# Minibinder variants against a VapC family toxin

The target was a type II toxin-antitoxin system VapC family toxin from Oscillatoriales.

Target sequence: MQALLDTNAFLFWTTNDLKLSSAARNLISNRQNEIFFSIVSAWEIVIKAQISKLSLPDSPEIYIPSRVSYYGFTPLEITMKDVLQIWHLETHHNDPFDRLLIAQAIVNNLPIITADSKFYLYDVTVIW

Starting binder sequence: QPMSEAEVAANVRRSIELALESEDDEEGLDYLAGAVNKLTGNRALAREERSQLYNEIGDKREAVRIFARIVEALLEARQRQ

In silico complex, binder last:
Amino acid sequence: MQALLDTNAFLFWTTNDLKLSSAARNLISNRQNEIFFSIVSAWEIVIKAQISKLSLPDSPEIYIPSRVSYYGFTPLEITMKDVLQIWHLETHHNDPFDRLLIAQAIVNNLPIITADSKFYLYDVTVIW
Amino acid sequence: QPMSEAEVAANVRRSIELALESEDDEEGLDYLAGAVNKLTGNRALAREERSQLYNEIGDKREAVRIFARIVEALLEARQRQ
């Protein structure tokens, strides 16, 4: 099975946070699944760390590649098609990181692992 | 890869819960339209059902409750197939 992490699901997993649902934990821990980590989430993490809204045990330039490699996550690059898909999204979110993740999930036909209930408003499969 | 029947059911049931919990009646209708789209694969139908309920029922909280019952009936019908 293939799935896309949202930013918080990545952080909950890599910090062993109990906020990660059992369904999400089971999906991510199964090595037969291909779990994608988006460049959009990397960008969000960098910004939040720079403005002191996120505290990590290492700088993002160490934390992100080491955890992506260690857990075998597949990096997902952003494409022009992903960006243009945002044009077709309904206006339920104002957060541009979330809107771009949703667009990537639609374009790539990926379920998304997220605790954010607003993702249910879009034409994406939610796993939590 | 298409959603499994279990994934469809879980997503639809969660959307019903979120709609009934939401204090924003328009958001509640939006959750339920999303559920109809997941059940039918027909976004135009989902939007039409939302619009009809929004326009025809004066009490928007009651419109949400009616739509939730419709979505639940659709889910039950699908699960019998």

All structures and outcomes here were computed predictions, untested by experiment.

## Target Tyr120 and the nearby loops

The first variant combined p.Arg14Trp and p.Asp30Val. In the starting design, the initial baseline, binder Arg14 in helix 1 lay against target Tyr120, and Asp30 in helix 2 against target His92. The variant was predicted to underperform the baseline by far, and no reliable complex emerged. Replacing charged side chains with hydrophobic ones may have suited either site poorly.

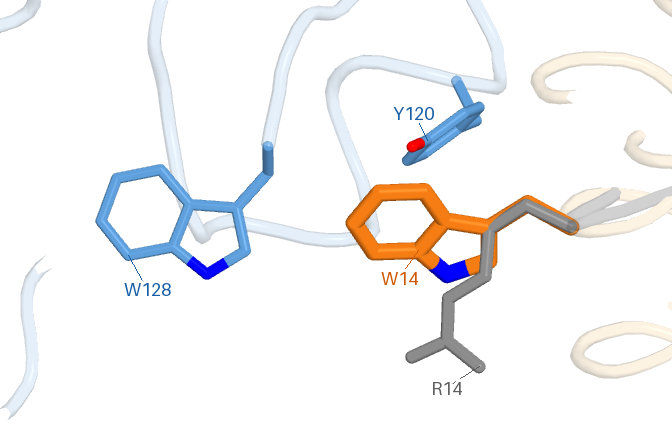
p.Arg14Trp overlaid on the baseline pose, with the old side chain gray, the new one orange, and target Tyr120 and Trp128 blue. Here and below, any dashes link polar atoms that lie close in one sampled model; the text follows the consensus of the predictions, so the two can differ.

Next came p.Glu7Leu and p.Lys38Arg. Glu7 in helix 1 grazed target Met1, while Lys38 in helix 2 hydrogen-bonded to the backbone of target Val124. On this prediction, the pair would make binding much stronger, and it became the baseline. Leu7 rested on target Thr125, Arg38 bonded to the backbone of target Tyr120, Tyr122 and Val124, and binder Tyr31 gained a bond to the backbone of target Ser117. Both substitutions plausibly helped: leucine can cover threonine's methyl group, and arginine's broad guanidinium can reach more carbonyls than lysine's amine.

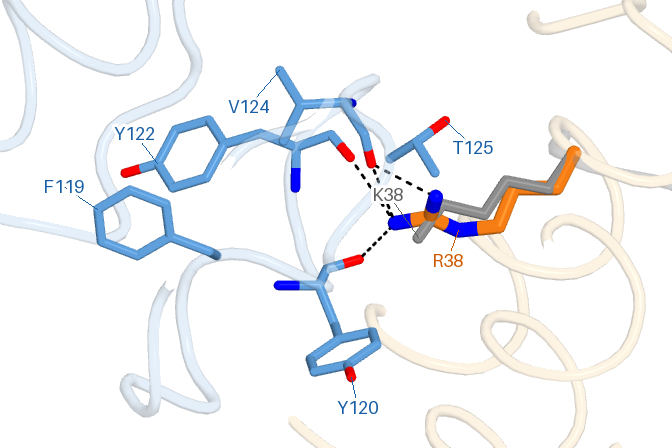
p.Lys38Arg beside target Tyr120, Tyr122 and Val124.

In helix 1, p.Asn11Leu accompanied p.Arg14Glu. Both old residues touched target Tyr120; Asn11 also met target Thr125 and Val126, hydrogen-bonding to the latter's backbone. As modelled, the pair rendered the binder far less sticky toward the target, with no dependable pose. Leucine's side chain cannot make that bond, though the charge reversal at position 14 may also have hurt.

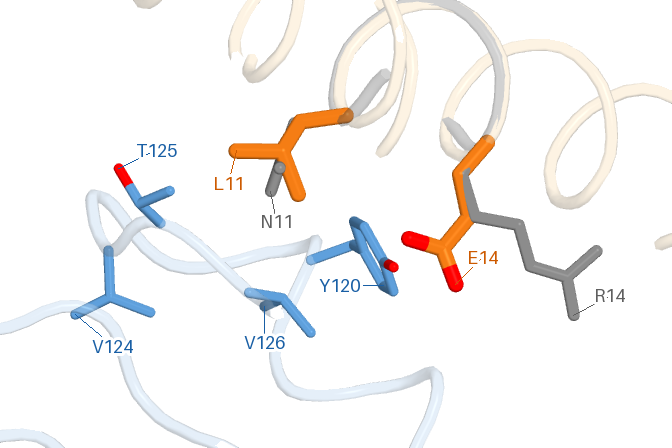
p.Asn11Leu and p.Arg14Glu overlaid on the baseline pose near target Tyr120 and Val126.

Another variant paired p.Leu18Gln with p.Arg38Asn. Leu18 in helix 1 covered target Ser117 and Tyr120, and Arg38 held the target backbone. Relative to the baseline, this made a far poorer predicted binder, whose placement was uncertain. Asparagine was probably too short to replace arginine, and glutamine made a nonpolar contact polar.

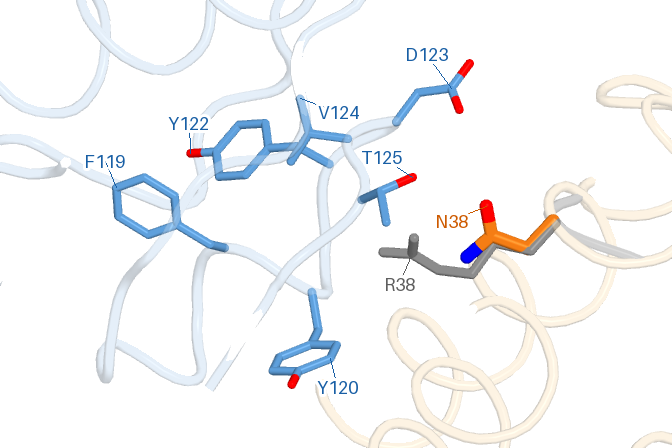
p.Arg38Asn overlaid on the baseline pose near target Tyr120, Tyr122 and Val124.

The substitutions p.Leu7Lys and p.Glu27Asp altered the leucine on target Thr125 and a helix 2 glutamate that brushed target Lys118 and Leu121. The predicted call: far worse. No convincing complex formed, perhaps because lysine brought charge to a nonpolar contact or aspartate had less reach toward target Lys118.

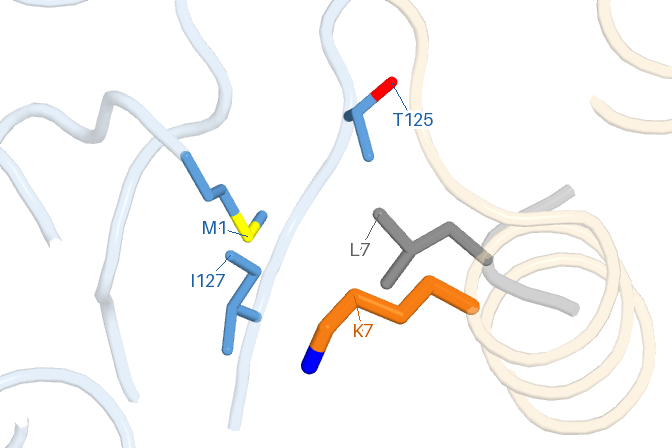
p.Leu7Lys near target Met1, Thr125 and Ile127.

Then p.Asn11Leu and p.Leu18Gln were combined, replacing the residues that bonded to target Val126 and covered target Ser117, respectively. This binder fell far short of the baseline in predicted binding and could not be placed reliably. The likely problem was mismatched polarity, with a hydrocarbon at a hydrogen-bonding site and an amide at a packing site.

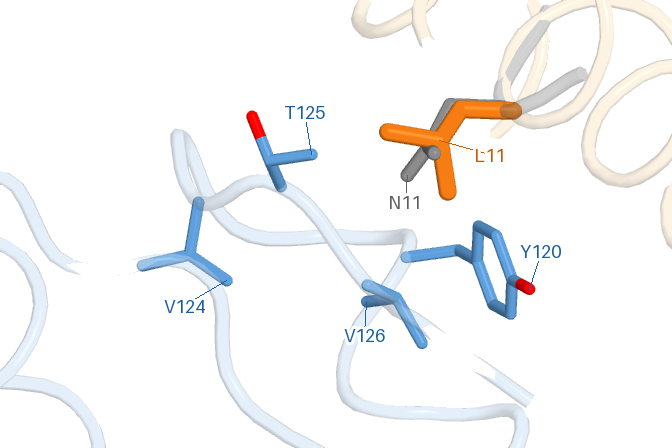
p.Asn11Leu overlaid on the baseline pose near target Tyr120, Thr125 and Val126.

With p.Ala10Ser and p.Asn11Gln, an alanine lacking lasting target contact changed alongside the asparagine nestled against target Tyr120, Thr125 and Val126. On this prediction, binding would be much weaker. Ser10 made no lasting contact either. Gln11 kept the backbone bond and the Thr125 contact but lost the packing against Tyr120 and Val126, suggesting that a snug fit mattered as well as the amide.

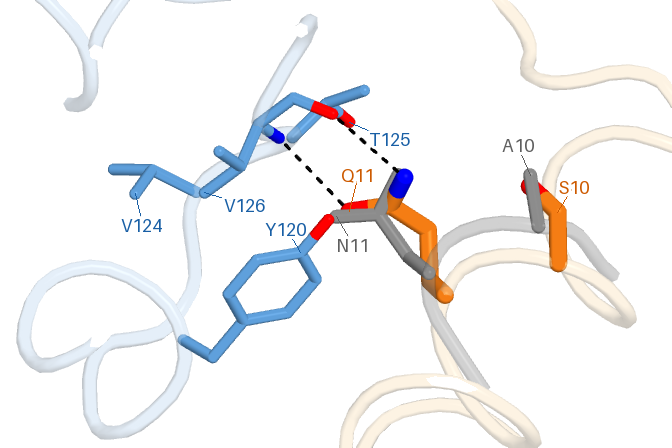
p.Asn11Gln and p.Ala10Ser near target Tyr120, Thr125 and Val126.

## Binder helices 1 and 2, from target Ser117 to Val126

The next variant carried p.Ser15Tyr and p.Asp30Trp. Ser15 lightly touched target Tyr120, and Asp30 skimmed target His92 and Leu121 in this baseline. The pair rendered the modelled binder far less sticky, leaving its pose unresolved. Large aromatic rings may have crowded sites that had held small side chains.

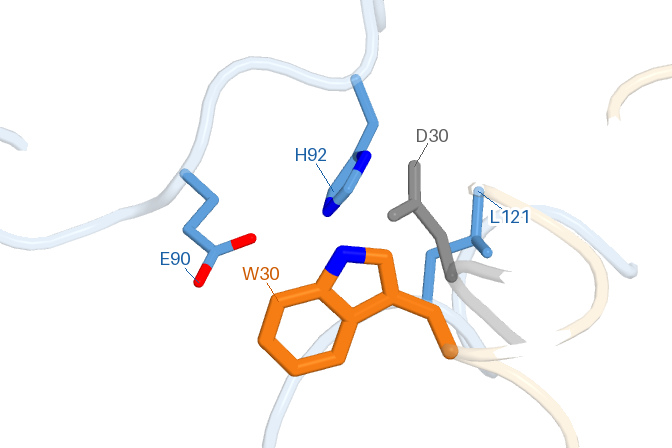
p.Asp30Trp near target Glu90, His92 and Leu121.

The pair p.Asn11Asp and p.Glu27Asn changed the amide bonded to target Val126 and the acid beside target Lys118. Relative to the baseline, it made a much poorer predicted binder, without a trustworthy pose. Aspartate matches asparagine in size but lacks its hydrogen-bond donor, which may have mattered, as may the loss of charge at position 27.

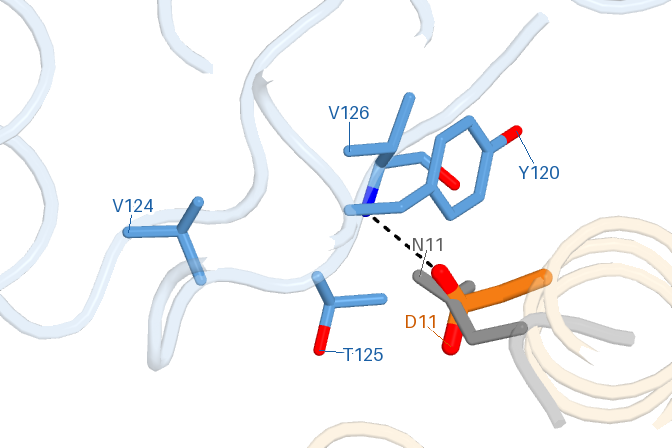
p.Asn11Asp near target Tyr120, Thr125 and Val126.

Next were p.Tyr31Gln and p.Ile66Ala. Tyr31 in helix 2 bonded to the backbone of target Ser117 and leaned on target Tyr120 and Leu121; Ile66 in helix 4 had no persistent target contact. The predicted call: worse. Gln31 kept the bond and the Leu121 contact but lost Tyr120, hinting that the binder's aromatic ring had supplied useful packing. Ala66 stayed off the interface, and binder Met3 gained contact with target Met1.

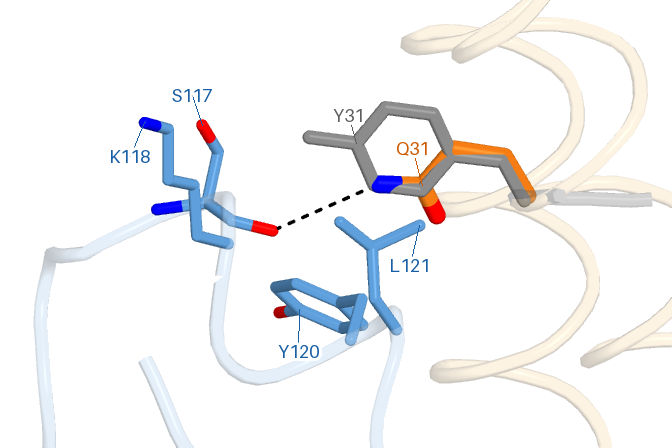
p.Tyr31Gln beside target Ser117, Tyr120 and Leu121.

The substitutions p.Leu7Ser and p.Arg38His replaced the leucine on target Thr125 and the arginine bonded to the target backbone. The resulting binder was predicted to underperform the baseline badly, and its docking was uncertain. Serine offers little nonpolar surface, and histidine probably could not span the carbonyls that arginine had reached.

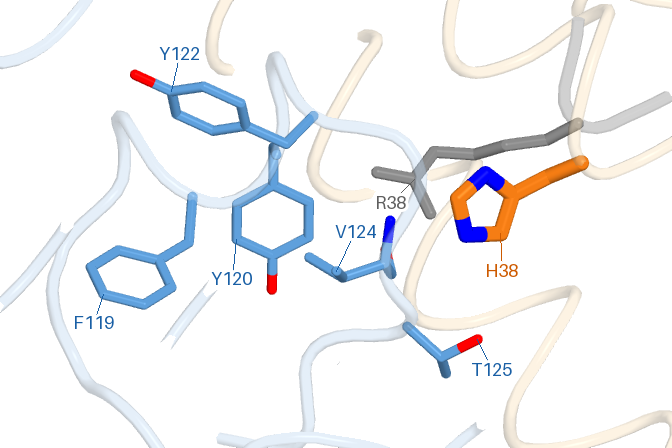
p.Arg38His near target Tyr120, Tyr122 and Val124.

Together, p.Asn11Glu and p.Arg38Met altered side chains that bonded to the target backbone between Tyr120 and Val126. On this prediction, they would weaken binding greatly. No credible pose remained, plausibly because neither new side chain could donate hydrogen bonds to carbonyls.

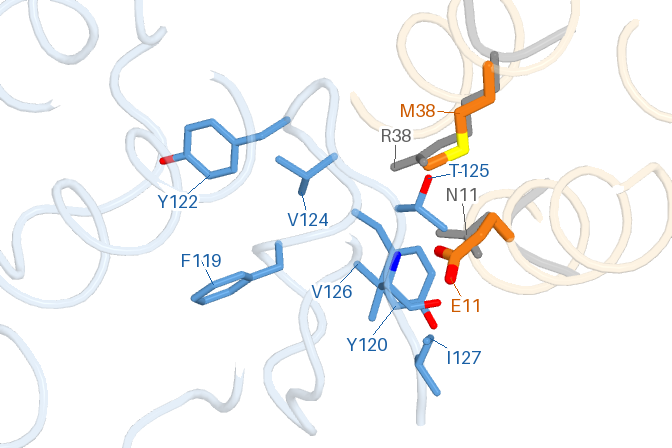
p.Arg38Met and p.Asn11Glu overlaid on the baseline pose near target Tyr120, Val124 and Val126.

## The interface rim and the Tyr120–Leu121 patch of the target

Another variant joined p.Met3Leu to p.Tyr54Phe. Met3, early in helix 1, rested on target Pro111 and Thr125, while Tyr54 in helix 3 had no regular target partner. In the model, the binder was about as sticky as before. Neither new residue held a target contact, so the methionine's packing appeared dispensable.

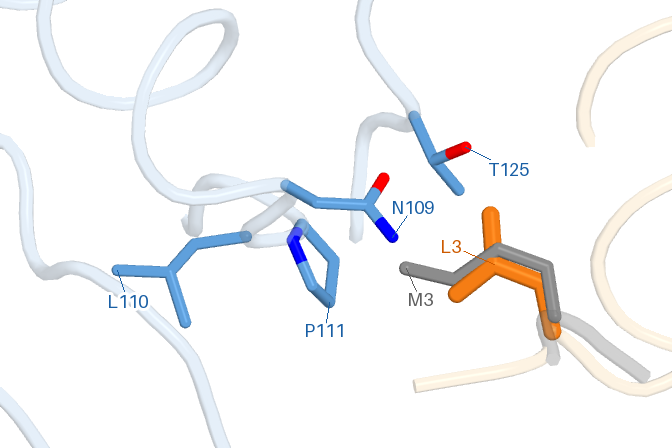
p.Met3Leu near target Pro111 and Thr125.

With p.Leu18Phe and p.Glu27Asp, the leucine on target Ser117 and Tyr120 grew, and the acid grazing target Lys118 and Leu121 shrank. Relative to the baseline, this made a poorer predicted binder. Phe18 kept leucine's partners, while Asp27 brushed only Leu121. Binder Tyr31 gained a bond to target Ser117, but binder Asn11 lost its packing on target Thr125. The larger ring may have shifted helix 1, although the shorter acid could also have been responsible.

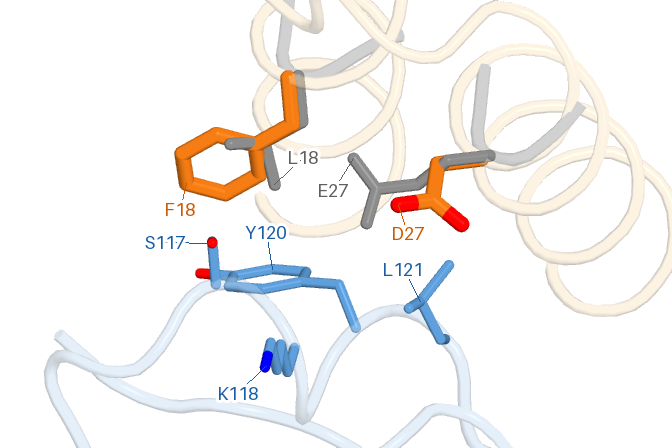
p.Leu18Phe and p.Glu27Asp near target Ser117, Lys118, Tyr120 and Leu121.

Then came p.Ser15Ala and p.Tyr31Arg. Ser15 just reached target Tyr120, whereas Tyr31 engaged target Ser117, Tyr120 and Leu121. The predicted call: far worse. The binder had no well-defined pose, possibly because arginine put positive charge on a largely nonpolar patch beside target Lys118.

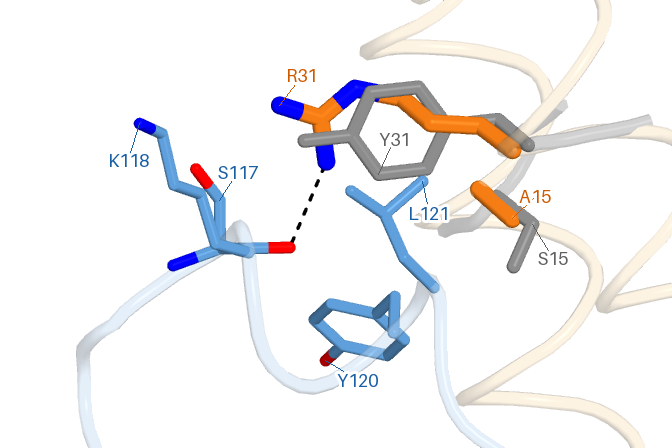
p.Tyr31Arg and p.Ser15Ala near target Ser117, Lys118, Tyr120 and Leu121.

The following variant held p.Arg43Lys and p.Ile66Arg. Arg43 in helix 3 formed a salt bridge with target Asp123, and Ile66 lay outside the interface. This binder was predicted to outbind the baseline and replaced it, carrying both substitutions forward. Neither Lys43 nor Arg66 touched the target consistently, so the contacts did not explain the gain.

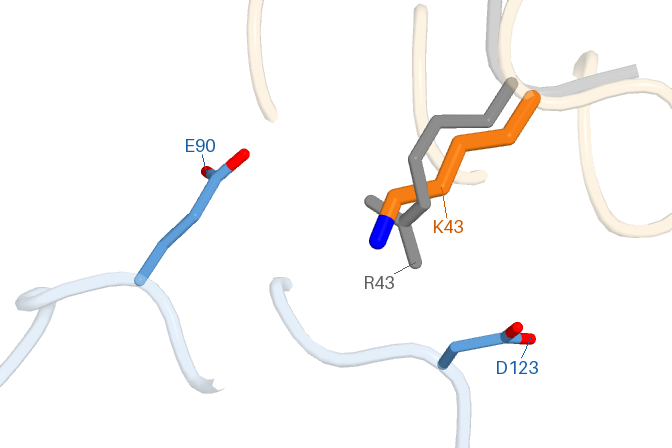
p.Arg43Lys near target Glu90 and Asp123.

On that baseline, p.Asn11Tyr and p.Tyr31Arg replaced residues that pressed against target Tyr120 and bonded to the backbone of target Val126 and Ser117, respectively. On this prediction, binding would be far weaker. No reliable arrangement was found; tyrosine was perhaps too bulky for position 11, and arginine may again have suited the nonpolar patch poorly.

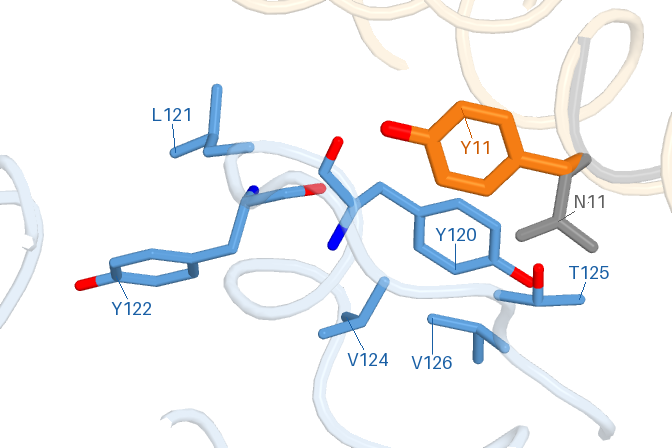
p.Asn11Tyr overlaid on the baseline pose near target Tyr120, Thr125 and Val126.

The pair p.Asn11Glu and p.Arg38Ser revisited the side chains bonded to target Val126 and to target Tyr120, Tyr122 and Val124. As computed, it rendered the binder much less sticky, with no settled pose. Glutamate lacked a donor, and serine was probably too short to reach the target backbone.

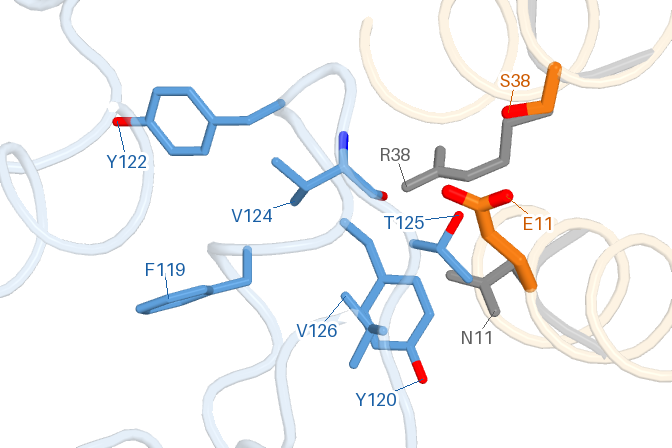
p.Asn11Glu and p.Arg38Ser overlaid on the baseline pose near target Tyr120, Val124 and Val126.

The substitutions p.Gly34Ala in helix 2 and p.Ile70Phe in helix 4 changed residues without sustained target contacts. Relative to the baseline, they made a roughly equivalent predicted binder and were not kept. Ala34 met target Leu121, and Phe70 stayed off the interface. Salt bridges from binder Glu27 to target Lys118 and binder Arg47 to target Glu90 disappeared, possibly offsetting the new packing.

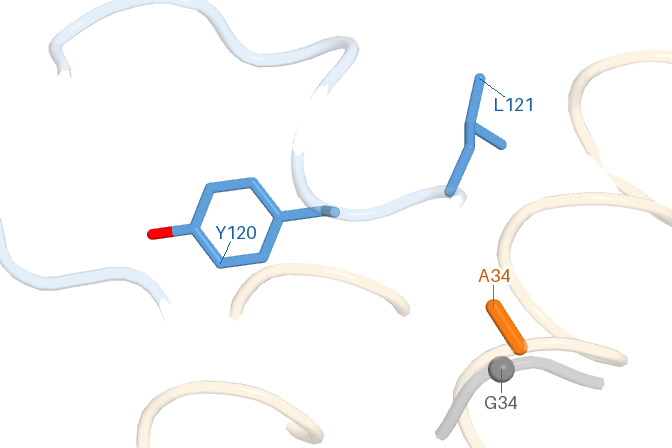
p.Gly34Ala beside target Tyr120 and Leu121.

## The whole interface

The best design carried p.Glu7Leu, p.Lys38Arg, p.Arg43Lys and p.Ile66Arg. It was predicted to bind far better than the starting design, with a confidently modelled interface.

Final binder sequence: QPMSEALVAANVRRSIELALESEDDEEGLDYLAGAVNRLTGNKALAREERSQLYNEIGDKREAVRRFARIVEALLEARQRQ

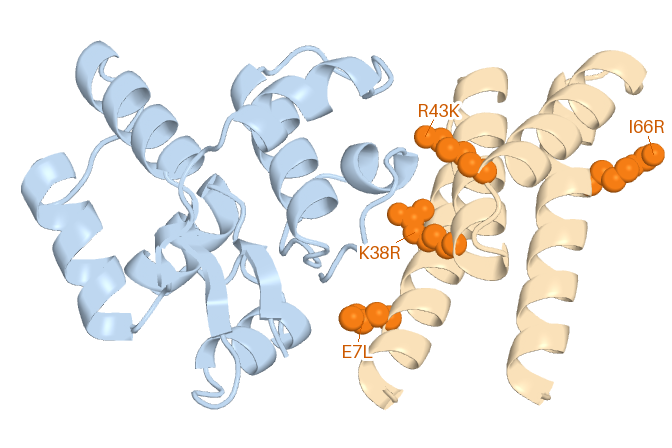
The final complex, with the target pale blue, the binder pale orange and side chains differing from the start as orange spheres.

The predictions favored a binder that hydrogen-bonded to the target backbone: a long, donor-rich Arg38 for target Tyr120, Tyr122 and Val124, and a compact Asn11 amide for target Val126. Around these, they favored nonpolar Leu7 on target Thr125, Leu18 and Arg14 against target Tyr120, and aromatic Tyr31 across target Tyr120 and Leu121, bonded to target Ser117. Binder Glu27, Asn37 and Arg47 supplied polar partners for target Lys118, Asp123 and Glu90, respectively, while Met3 and the Arg43 salt bridge seemed expendable.

The predictions disfavored every variant that replaced Asn11 or Arg38, as well as those with polar residues at positions 7 or 18, arginine at 31, or hydrophobic residues at 30. Because substitutions always came in pairs, these preferences for individual positions remained inferences.